# An antibody Fv against a MoaD/ThiS family protein

A loop glutamine, touched by both chains of the starting antibody, is the landmark of this site on a MoaD/ThiS family protein from a Planctomycetaceae bacterium. Every structure and binding change here comes from computation, not from the bench.

Target: MQLKIRYETLLKRAAGVARQSIDVAETQDVRDIVGELASQANNKVRSMLVDAAGNMQPSLLIFVNDCQVNASDSCPLSDGDEITLMSPISGG

Starting Fv: VH: DVQLQESGPGLVKPSQSLSLTCTVTGYSISDDSFLNWIRQFPGNELEWMGYIFYSGLYNYNPSLKSRISITRDTSKNQFFLQLNPVTTEDTATYYCARLDLEDLSKDYWGQGTLVTVSA VL: DIKMTQSPSLMSASPGEKVTMTCSASSSVGFIYWYQQKPRSSPKPWIYLDPPHVSGVPARFSGSGSGTSYSLTISSMEAEDAATYYCQQVLQFENTFGAGTKLEIK

The predicted pose of the binder on its target:
Amino acid sequence: MQLKIRYETLLKRAAGVARQSIDVAETQDVRDIVGELASQANNKVRSMLVDAAGNMQPSLLIFVNDCQVNASDSCPLSDGDEITLMSPISGG
Amino acid sequence: DVQLQESGPGLVKPSQSLSLTCTVTGYSISDDSFLNWIRQFPGNELEWMGYIFYSGLYNYNPSLKSRISITRDTSKNQFFLQLNPVTTEDTATYYCARLDLEDLSKDYWGQGTLVTVSA
Amino acid sequence: DIKMTQSPSLMSASPGEKVTMTCSASSSVGFIYWYQQKPRSSPKPWIYLDPPHVSGVPARFSGSGSGTSYSLTISSMEAEDAATYYCQQVLQFENTFGAGTKLEIK
């Protein structure tokens, strides 16, 4: 399935783009998508998505089609869904 | 000067809808901001109800998710709370607030409006 | 579900006394906000902890902590500091407030 990715605020600046597309397996959830994006990202974006151990950053806000989701819950994704990622906290 | 002002009815009957407006002056709600509704019960407990971000991203308190809607009108510089249906347990002072997570000096709260839910 | 626990629920201090109150989270949070509320007034944003600085709040107030444990300190109590103080976490889905610490002047 193909997903649309949107970066907001600090993540948009770090990524250098506001949007991208990603192709993923249909069984992947939001955590899998964040991990995939982190594996392909520059160091700045990676550090805003995951910690050194590869766990998702606690400050990361995740939205599916504008509605914030809790990454600890199962969130089924469909082809064409838009995932928005935001880090509202500037690194200190 | 940034000011937030709540408006709406102060008395609502059980099973009806509560609708409140927050009017913002001195600041554009089209700028990066989280626009929140928070209420304070008669025992002083504070409850965050939800937010809408300037771009339309949103989140609601899970305890309210079946009853709440938060919307905005950027052309009027207003955002709105709807809670439907209400019970007497929804009696509280309702605040609208602009929250900036990077700079607390940019956080502004309205003065609050008391809403009583009574038969 | 992150629970915020404030302690003590009520305390008193004499003018000039150092005051410390605490806020504990049931899980690690990145930072918290502190609010001051006086009777018949809205809560006011007061302190955040990362970085530990405050815009427009008296220098006698400071915040500290990380992870699950946070504190608010008043280095020298003044009569105007009598108020209720709430902590709030805003990380993740769960924006939660503590139950508050009421600070009274002796």

Antibody residues carry H: or L: and are numbered sequentially along each chain; target residues have no prefix. The glutamine is Gln68, in the loop from Asn65 to Asn70. Beside it, Leu61, Phe63, Thr84 and Met86 form a largely hydrophobic strand surface, covered by CDR-H1 and CDR-H2. The starting Fv is our initial lead.

## 1. H:Phe53Ile and L:Phe93Met

This mutant seems, in the model, to bind less strongly than the current lead. H:Ile53 still meets Met86, and L:Met93 still lies along Gln68, Val69 and Asn70, though L:Gln92 loses its packing against Pro58. Aromatic rings may fit these surfaces better, but the contacts say little about why.

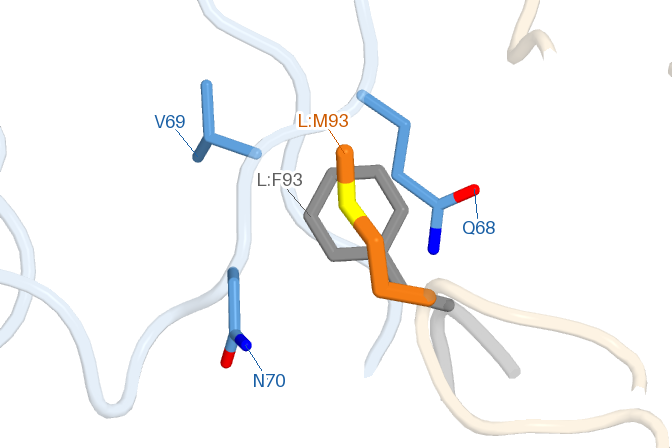
L:Phe93Met beside Gln68, Val69 and Asn70, with the old side chain gray, the new one orange and target residues blue. Each close-up shows one of several predicted models, with close polar atoms joined by dashes; some don't hold up in repeat predictions, and the text doesn't count them.

## 2. H:Leu57Pro and H:Asn59Ser

The pair strengthens predicted binding and becomes the current lead. In CDR-H2, proline keeps leucine's contacts with Phe63 and Thr84 and trades Asp66 for Met86, while serine preserves the hydrogen bond to Gln68. H:Phe53 and H:Ser55 now reach Glu8, the serine through a hydrogen bond, although H:Asp32 comes close to that like charge. Compact side chains probably let the loop settle onto the strands.

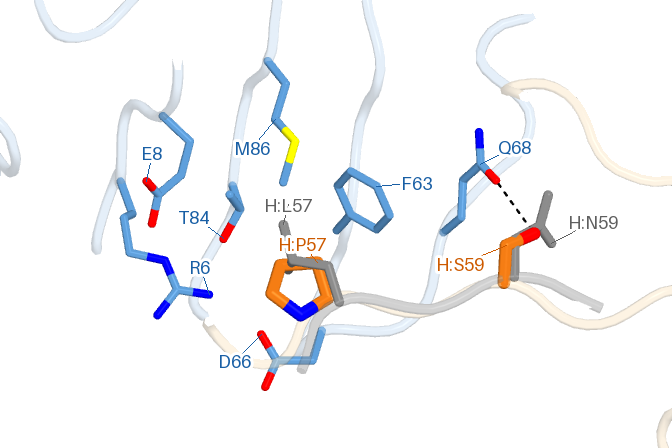
H:Leu57Pro and H:Asn59Ser with Phe63, Gln68, Thr84 and Met86.

## 3. H:Glu102Asp and L:Gly30Val

Here the substitutions keep predicted binding about steady, and the lead stays. Shortening the CDR-H3 acid gives up a salt bridge to Arg13 and a hydrogen bond to the Leu10 backbone. In CDR-L1, valine finds Pro58, where glycine made no lasting contact. Loss and gain may cancel.

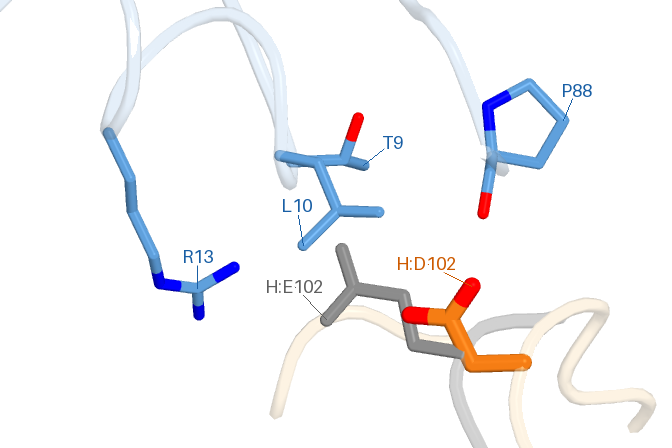
H:Glu102Asp near Leu10, Arg13 and Pro88.

## 4. H:Ser55Gly and L:Gly30Ser

The double mutant is expected to bind less strongly than the current lead. Glycine lacks the hydroxyl that bonded to Glu8, and the new light-chain serine only grazes Pro58 and Ser59. The missing hydrogen bond is a plausible cause, though it is not tested alone.

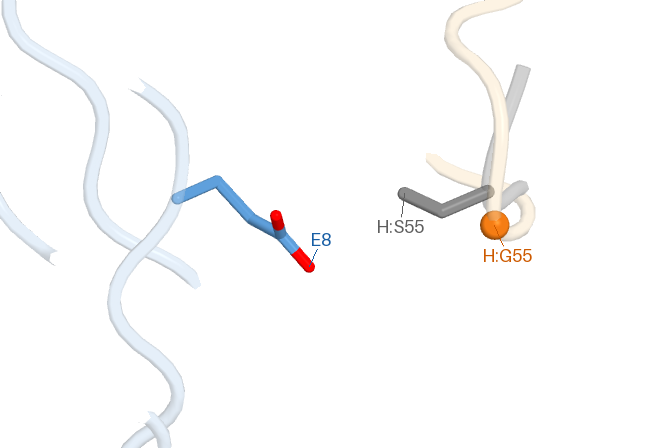
H:Ser55Gly next to Glu8.

## 5. H:Asp32Tyr, H:Phe53Leu and H:Ser59Ala

These substitutions weaken predicted binding sharply. H:Tyr32 removes the charge clash with Glu8 and bonds to Lys12, but H:Leu53 leaves Glu8 and Thr9 for Phe63, and H:Ala59 cannot hydrogen-bond to Gln68. H:Pro57 also slips off Thr84 and Met86, suggesting that CDR-H2 as a whole is less well seated.

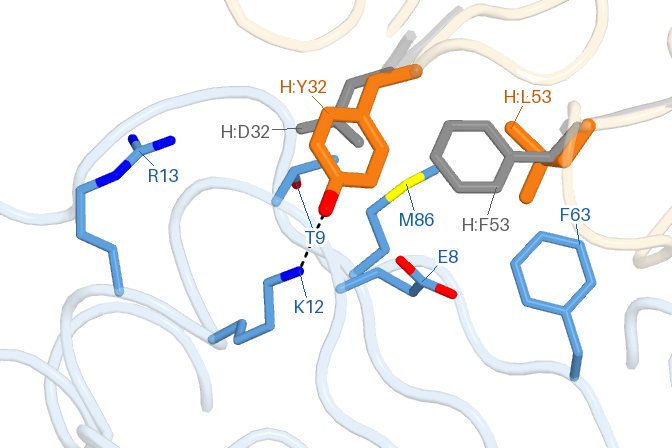
H:Phe53Leu and H:Asp32Tyr with Glu8, Thr9, Lys12, Phe63 and Met86.

## 6. H:Tyr54Ser, H:Pro57Asp and H:Tyr58Trp

Here modelled binding falls steeply, and the Fv cannot be placed reliably. In the lead, H:Tyr54 is peripheral, H:Pro57 covers the hydrophobic strands, and H:Tyr58 pairs its backbone with Asp66 and Gln68. A carboxylate against Phe63 and Met86 should be costly, but without a dependable structure that is conjecture.

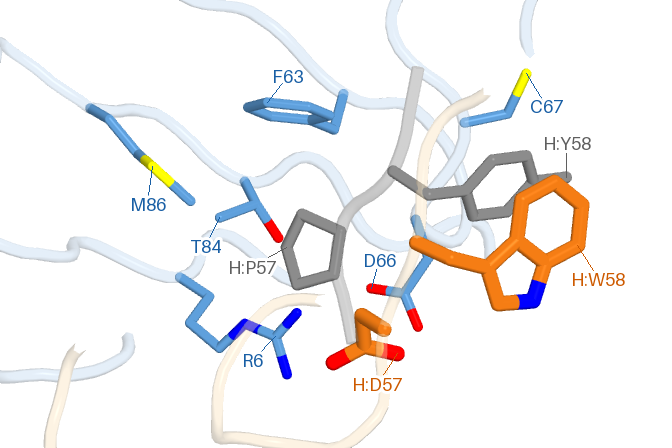
H:Pro57Asp and H:Tyr58Trp, laid onto the earlier pose, near Phe63, Asp66, Cys67 and Met86.

## 7. H:Pro57Tyr and H:Ser59Arg

The prediction is that this mutant binds far less strongly than the current lead. The Fv docks differently: H:Tyr57 leaves the strands for Gln68, while H:Arg59 merely brushes Pro58 and Gln68, without serine's hydrogen bond. The original arrangement probably lacks room for this much bulk.

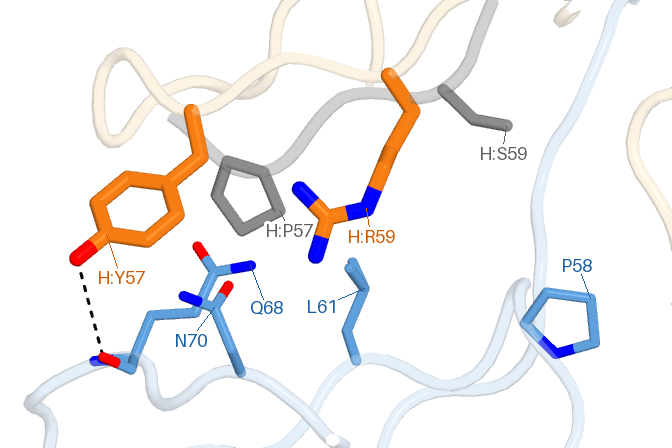
H:Pro57Tyr and H:Ser59Arg near Pro58, Leu61, Gln68 and Asn70, with the old binder laid onto the new pose.

## 8. H:Glu102Asp, L:Phe31Tyr and L:Glu94Gln

The trio strengthens predicted binding, and all three are carried forward. H:Asp102 again gives up Arg13 and Leu10, L:Tyr31 meets Ile89 as phenylalanine did, and position 94 stays clear of the target. The gains are in CDR-L3, where L:Leu91 meets Pro58 and L:Gln92 forms a backbone hydrogen bond to Gln68. The benefit looks indirect and cannot be assigned to one substitution.

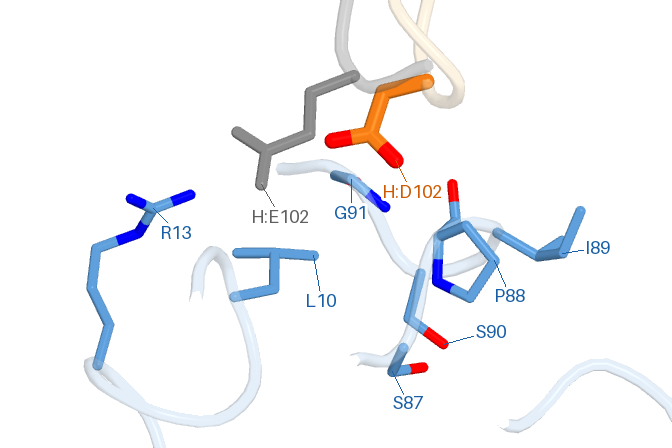
H:Glu102Asp among Leu10, Arg13, Pro88, Ile89 and Ser90.

## 9. H:Ser33Tyr and L:Phe93Gln

Here the substitutions lower computed binding. Neither residue at H:33 engages the target consistently. L:Phe93 only skims Leu61 in the current lead, whereas glutamine rests against Asn70, so the contacts do not explain the decline.

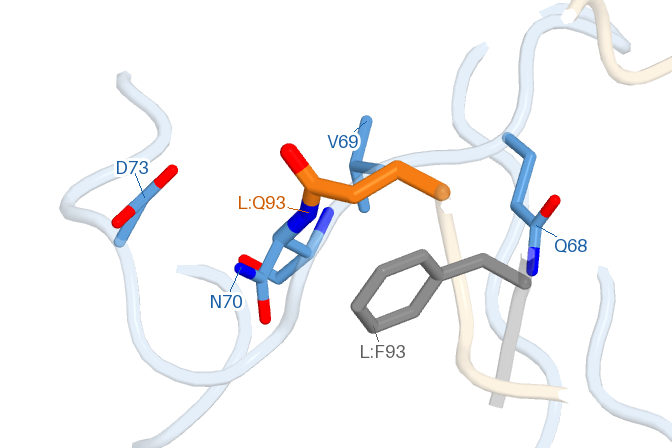
L:Phe93Gln beside Gln68, Val69 and Asn70.

## 10. H:Tyr58Thr and L:Gln92Trp

This mutant appears to bind far less strongly in the prediction, which yields no trustworthy complex. Both original residues make backbone hydrogen bonds to Gln68, and L:Gln92 also bonds to the Pro58 backbone. A β-branched threonine and a bulky indole could disturb that geometry from either side.

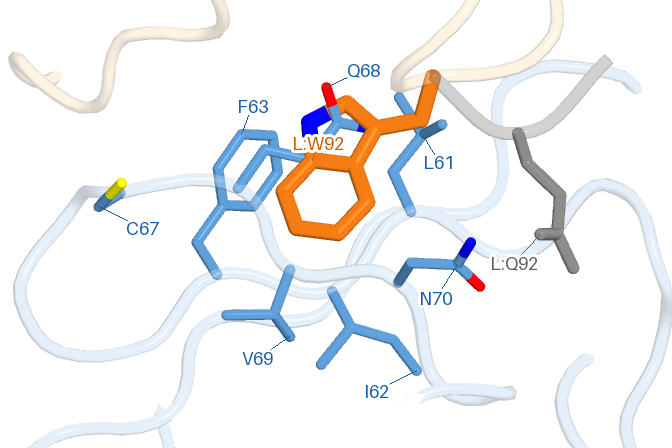
L:Gln92Trp, laid onto the earlier pose, near Leu61, Phe63, Gln68 and Asn70.

## 11. L:Gly30Val and L:Ile32Leu

The pair strengthens modelled binding and gives a new lead. L:Val30 sits against Pro58, a natural hydrophobic match, while L:32 remains away from the target. The pose shifts: L:Leu91 and L:Gln92 release Pro58, H:Asp32 reaches Thr9, and both H:Asp32 and H:Asp102 form salt bridges with Arg13. Valine made the same contact in mutant 3 without a net gain, so the benefit may depend on the accompanying substitutions and the shift.

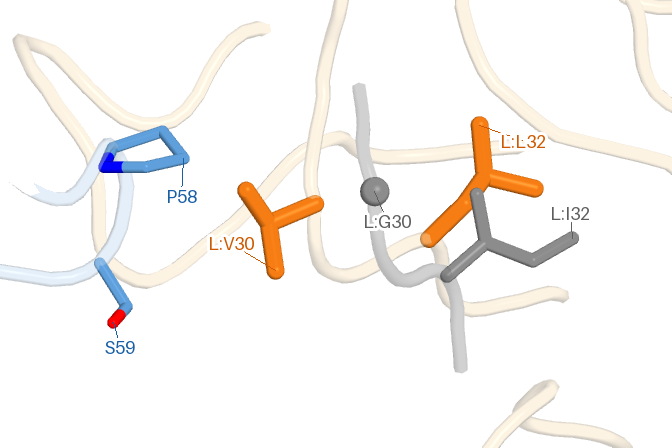
L:Gly30Val and L:Ile32Leu with Pro58 and Ser59.

## 12. H:Ser55Phe and H:Pro57Leu

Here predicted binding drops heavily. Phenylalanine leans on Glu8 but cannot replace serine's hydrogen bond, and leucine trades Met86 back for Asp66. H:Asp32 loses Thr9 and Arg13, and H:Phe34 loses Leu61, as though the added bulk lifts neighbouring CDR-H1 away.

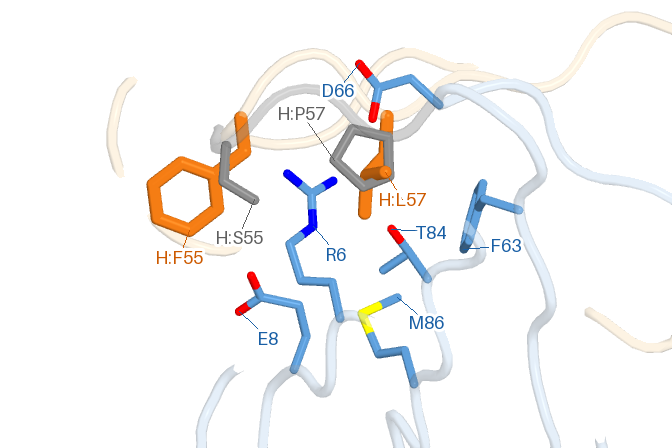
H:Pro57Leu and H:Ser55Phe with Glu8, Phe63, Asp66, Thr84 and Met86.

## 13. H:Ser55Pro and L:Tyr31Arg

The model has this mutant binding much less strongly than the current lead. Proline forfeits the bond to Glu8, and arginine lies against Ile89, whereas tyrosine had come to rest on Ser59. H:Asp32 again loses Thr9 and Arg13, and H:Pro57 loses Thr84. Every replacement of H:Ser55 has removed the Glu8 bond and accompanied a decline, which suggests the hydroxyl matters.

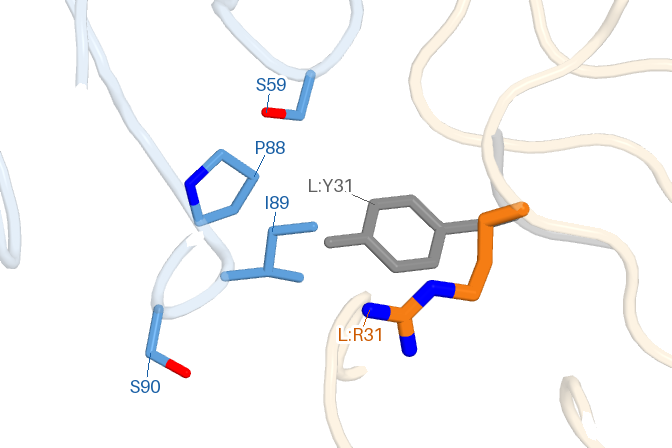
L:Tyr31Arg near Ser59, Pro88 and Ile89.

## 14. H:Asp32Tyr, H:Gly56Tyr and H:Ser59Gly

The combination greatly weakens predicted binding, leaving the docking unresolved. It removes the side chains that bond to Arg13 and Gln68, and puts a ring where glycine just touched Asp66. Lost polar bonds, crowding or a strained CDR-H2 turn could each contribute.

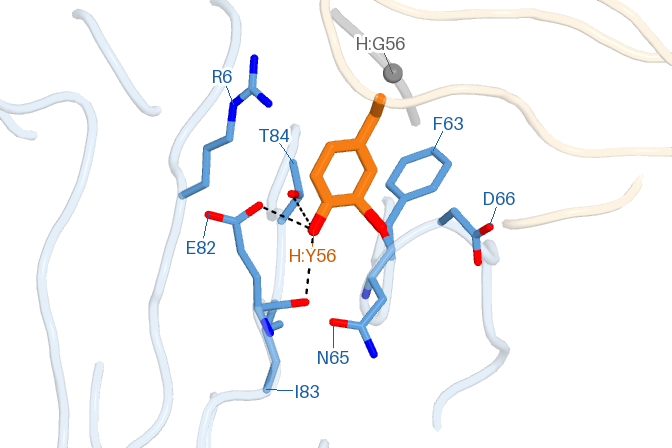
H:Gly56Tyr near Arg6, Phe63, Asp66 and Thr84.

## 15. H:Asp32Asn, L:Tyr31Phe and L:Leu91Tyr

Here the substitutions lower expected binding. Neutral asparagine loses the Arg13 salt bridge and hardly reaches Thr9. L:Phe31 adds Pro88 and Ile89 to its Ser59 contact, and L:Tyr91 meets Pro88 as leucine did. The extra hydrophobic contact apparently does not repay the lost charge pair.

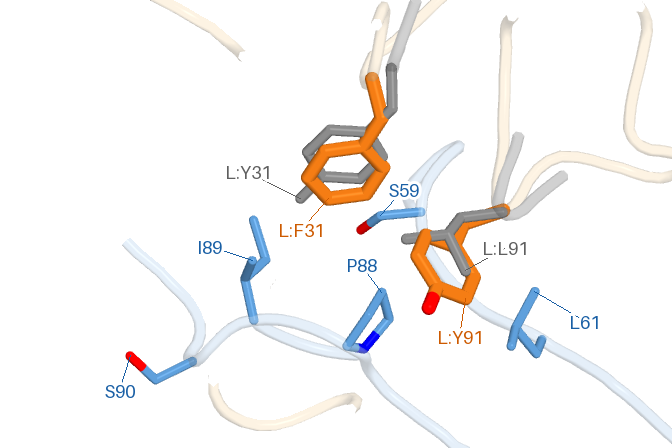
L:Tyr31Phe and L:Leu91Tyr with Ser59, Pro88 and Ile89.

## 16. H:Tyr58Ile and L:Gln92His

This mutant is predicted to bind far less strongly than the current lead. H:Ile58 keeps the backbone pairing but loses tyrosine's packing against Asp66 and Cys67. L:His92 retains the Gln68 bond and adds contacts with Pro58 and Ser59. Yet H:Tyr51 loses its bond to Gln68, and H:Asp32 leaves Thr9 and Arg13. Backbone pairing alone seems insufficient to hold the heavy chain in place.

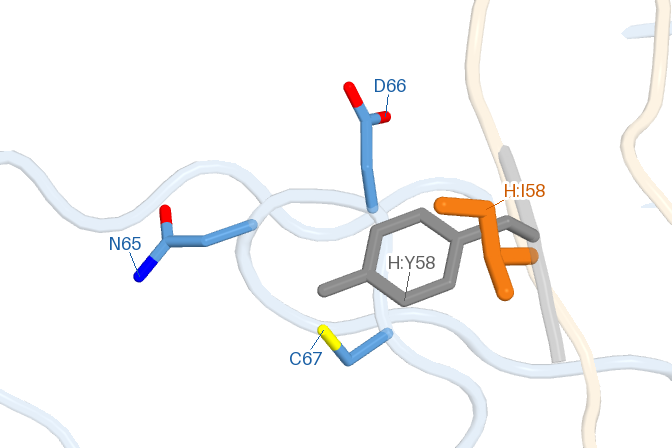
H:Tyr58Ile alongside Asn65, Asp66 and Cys67.

## What this target wants

The best design is mutant 11, carrying H:Leu57Pro, H:Asn59Ser, H:Glu102Asp, L:Gly30Val, L:Phe31Tyr, L:Ile32Leu and L:Glu94Gln. It is predicted to bind far better than the starting Fv, with a confidently modelled interface.

Final Fv: VH: DVQLQESGPGLVKPSQSLSLTCTVTGYSISDDSFLNWIRQFPGNELEWMGYIFYSGPYSYNPSLKSRISITRDTSKNQFFLQLNPVTTEDTATYYCARLDLDDLSKDYWGQGTLVTVSA VL: DIKMTQSPSLMSASPGEKVTMTCSASSSVVYLYWYQQKPRSSPKPWIYLDPPHVSGVPARFSGSGSGTSYSLTISSMEAEDAATYYCQQVLQFQNTFGAGTKLEIK

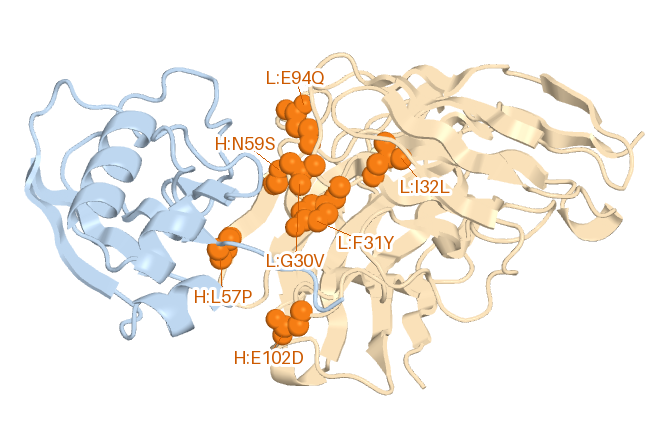
The whole final complex, with the target pale blue, the binder pale orange and side chains that differ from the start as orange spheres.

The predictions favor surrounding Gln68 with hydrogen bonds, from H:Tyr51, a small polar H:Ser59, and the backbone contacts of H:Tyr58 and L:Gln92. Tyrosine at H:58 and phenylalanine at L:93 flank that loop. The strand surface suits a compact H:Pro57 alongside aromatic H:Phe34 and H:Phe53. At the polar edge, the models favor a hydroxyl at H:55 for Glu8 and acids at H:32 and H:102 for Arg13. Aliphatic side chains complete the rim: L:Val30 on Pro58, and L:Leu91 and H:Leu101 on Pro88.

Since substitutions always came in combination, these preferences are inferences. The predictions argue most consistently against bulk or charge at H:57, enlarging the compact residues of CDR-H2, replacing H:Tyr58, and giving up the bonds to Glu8 or Gln68.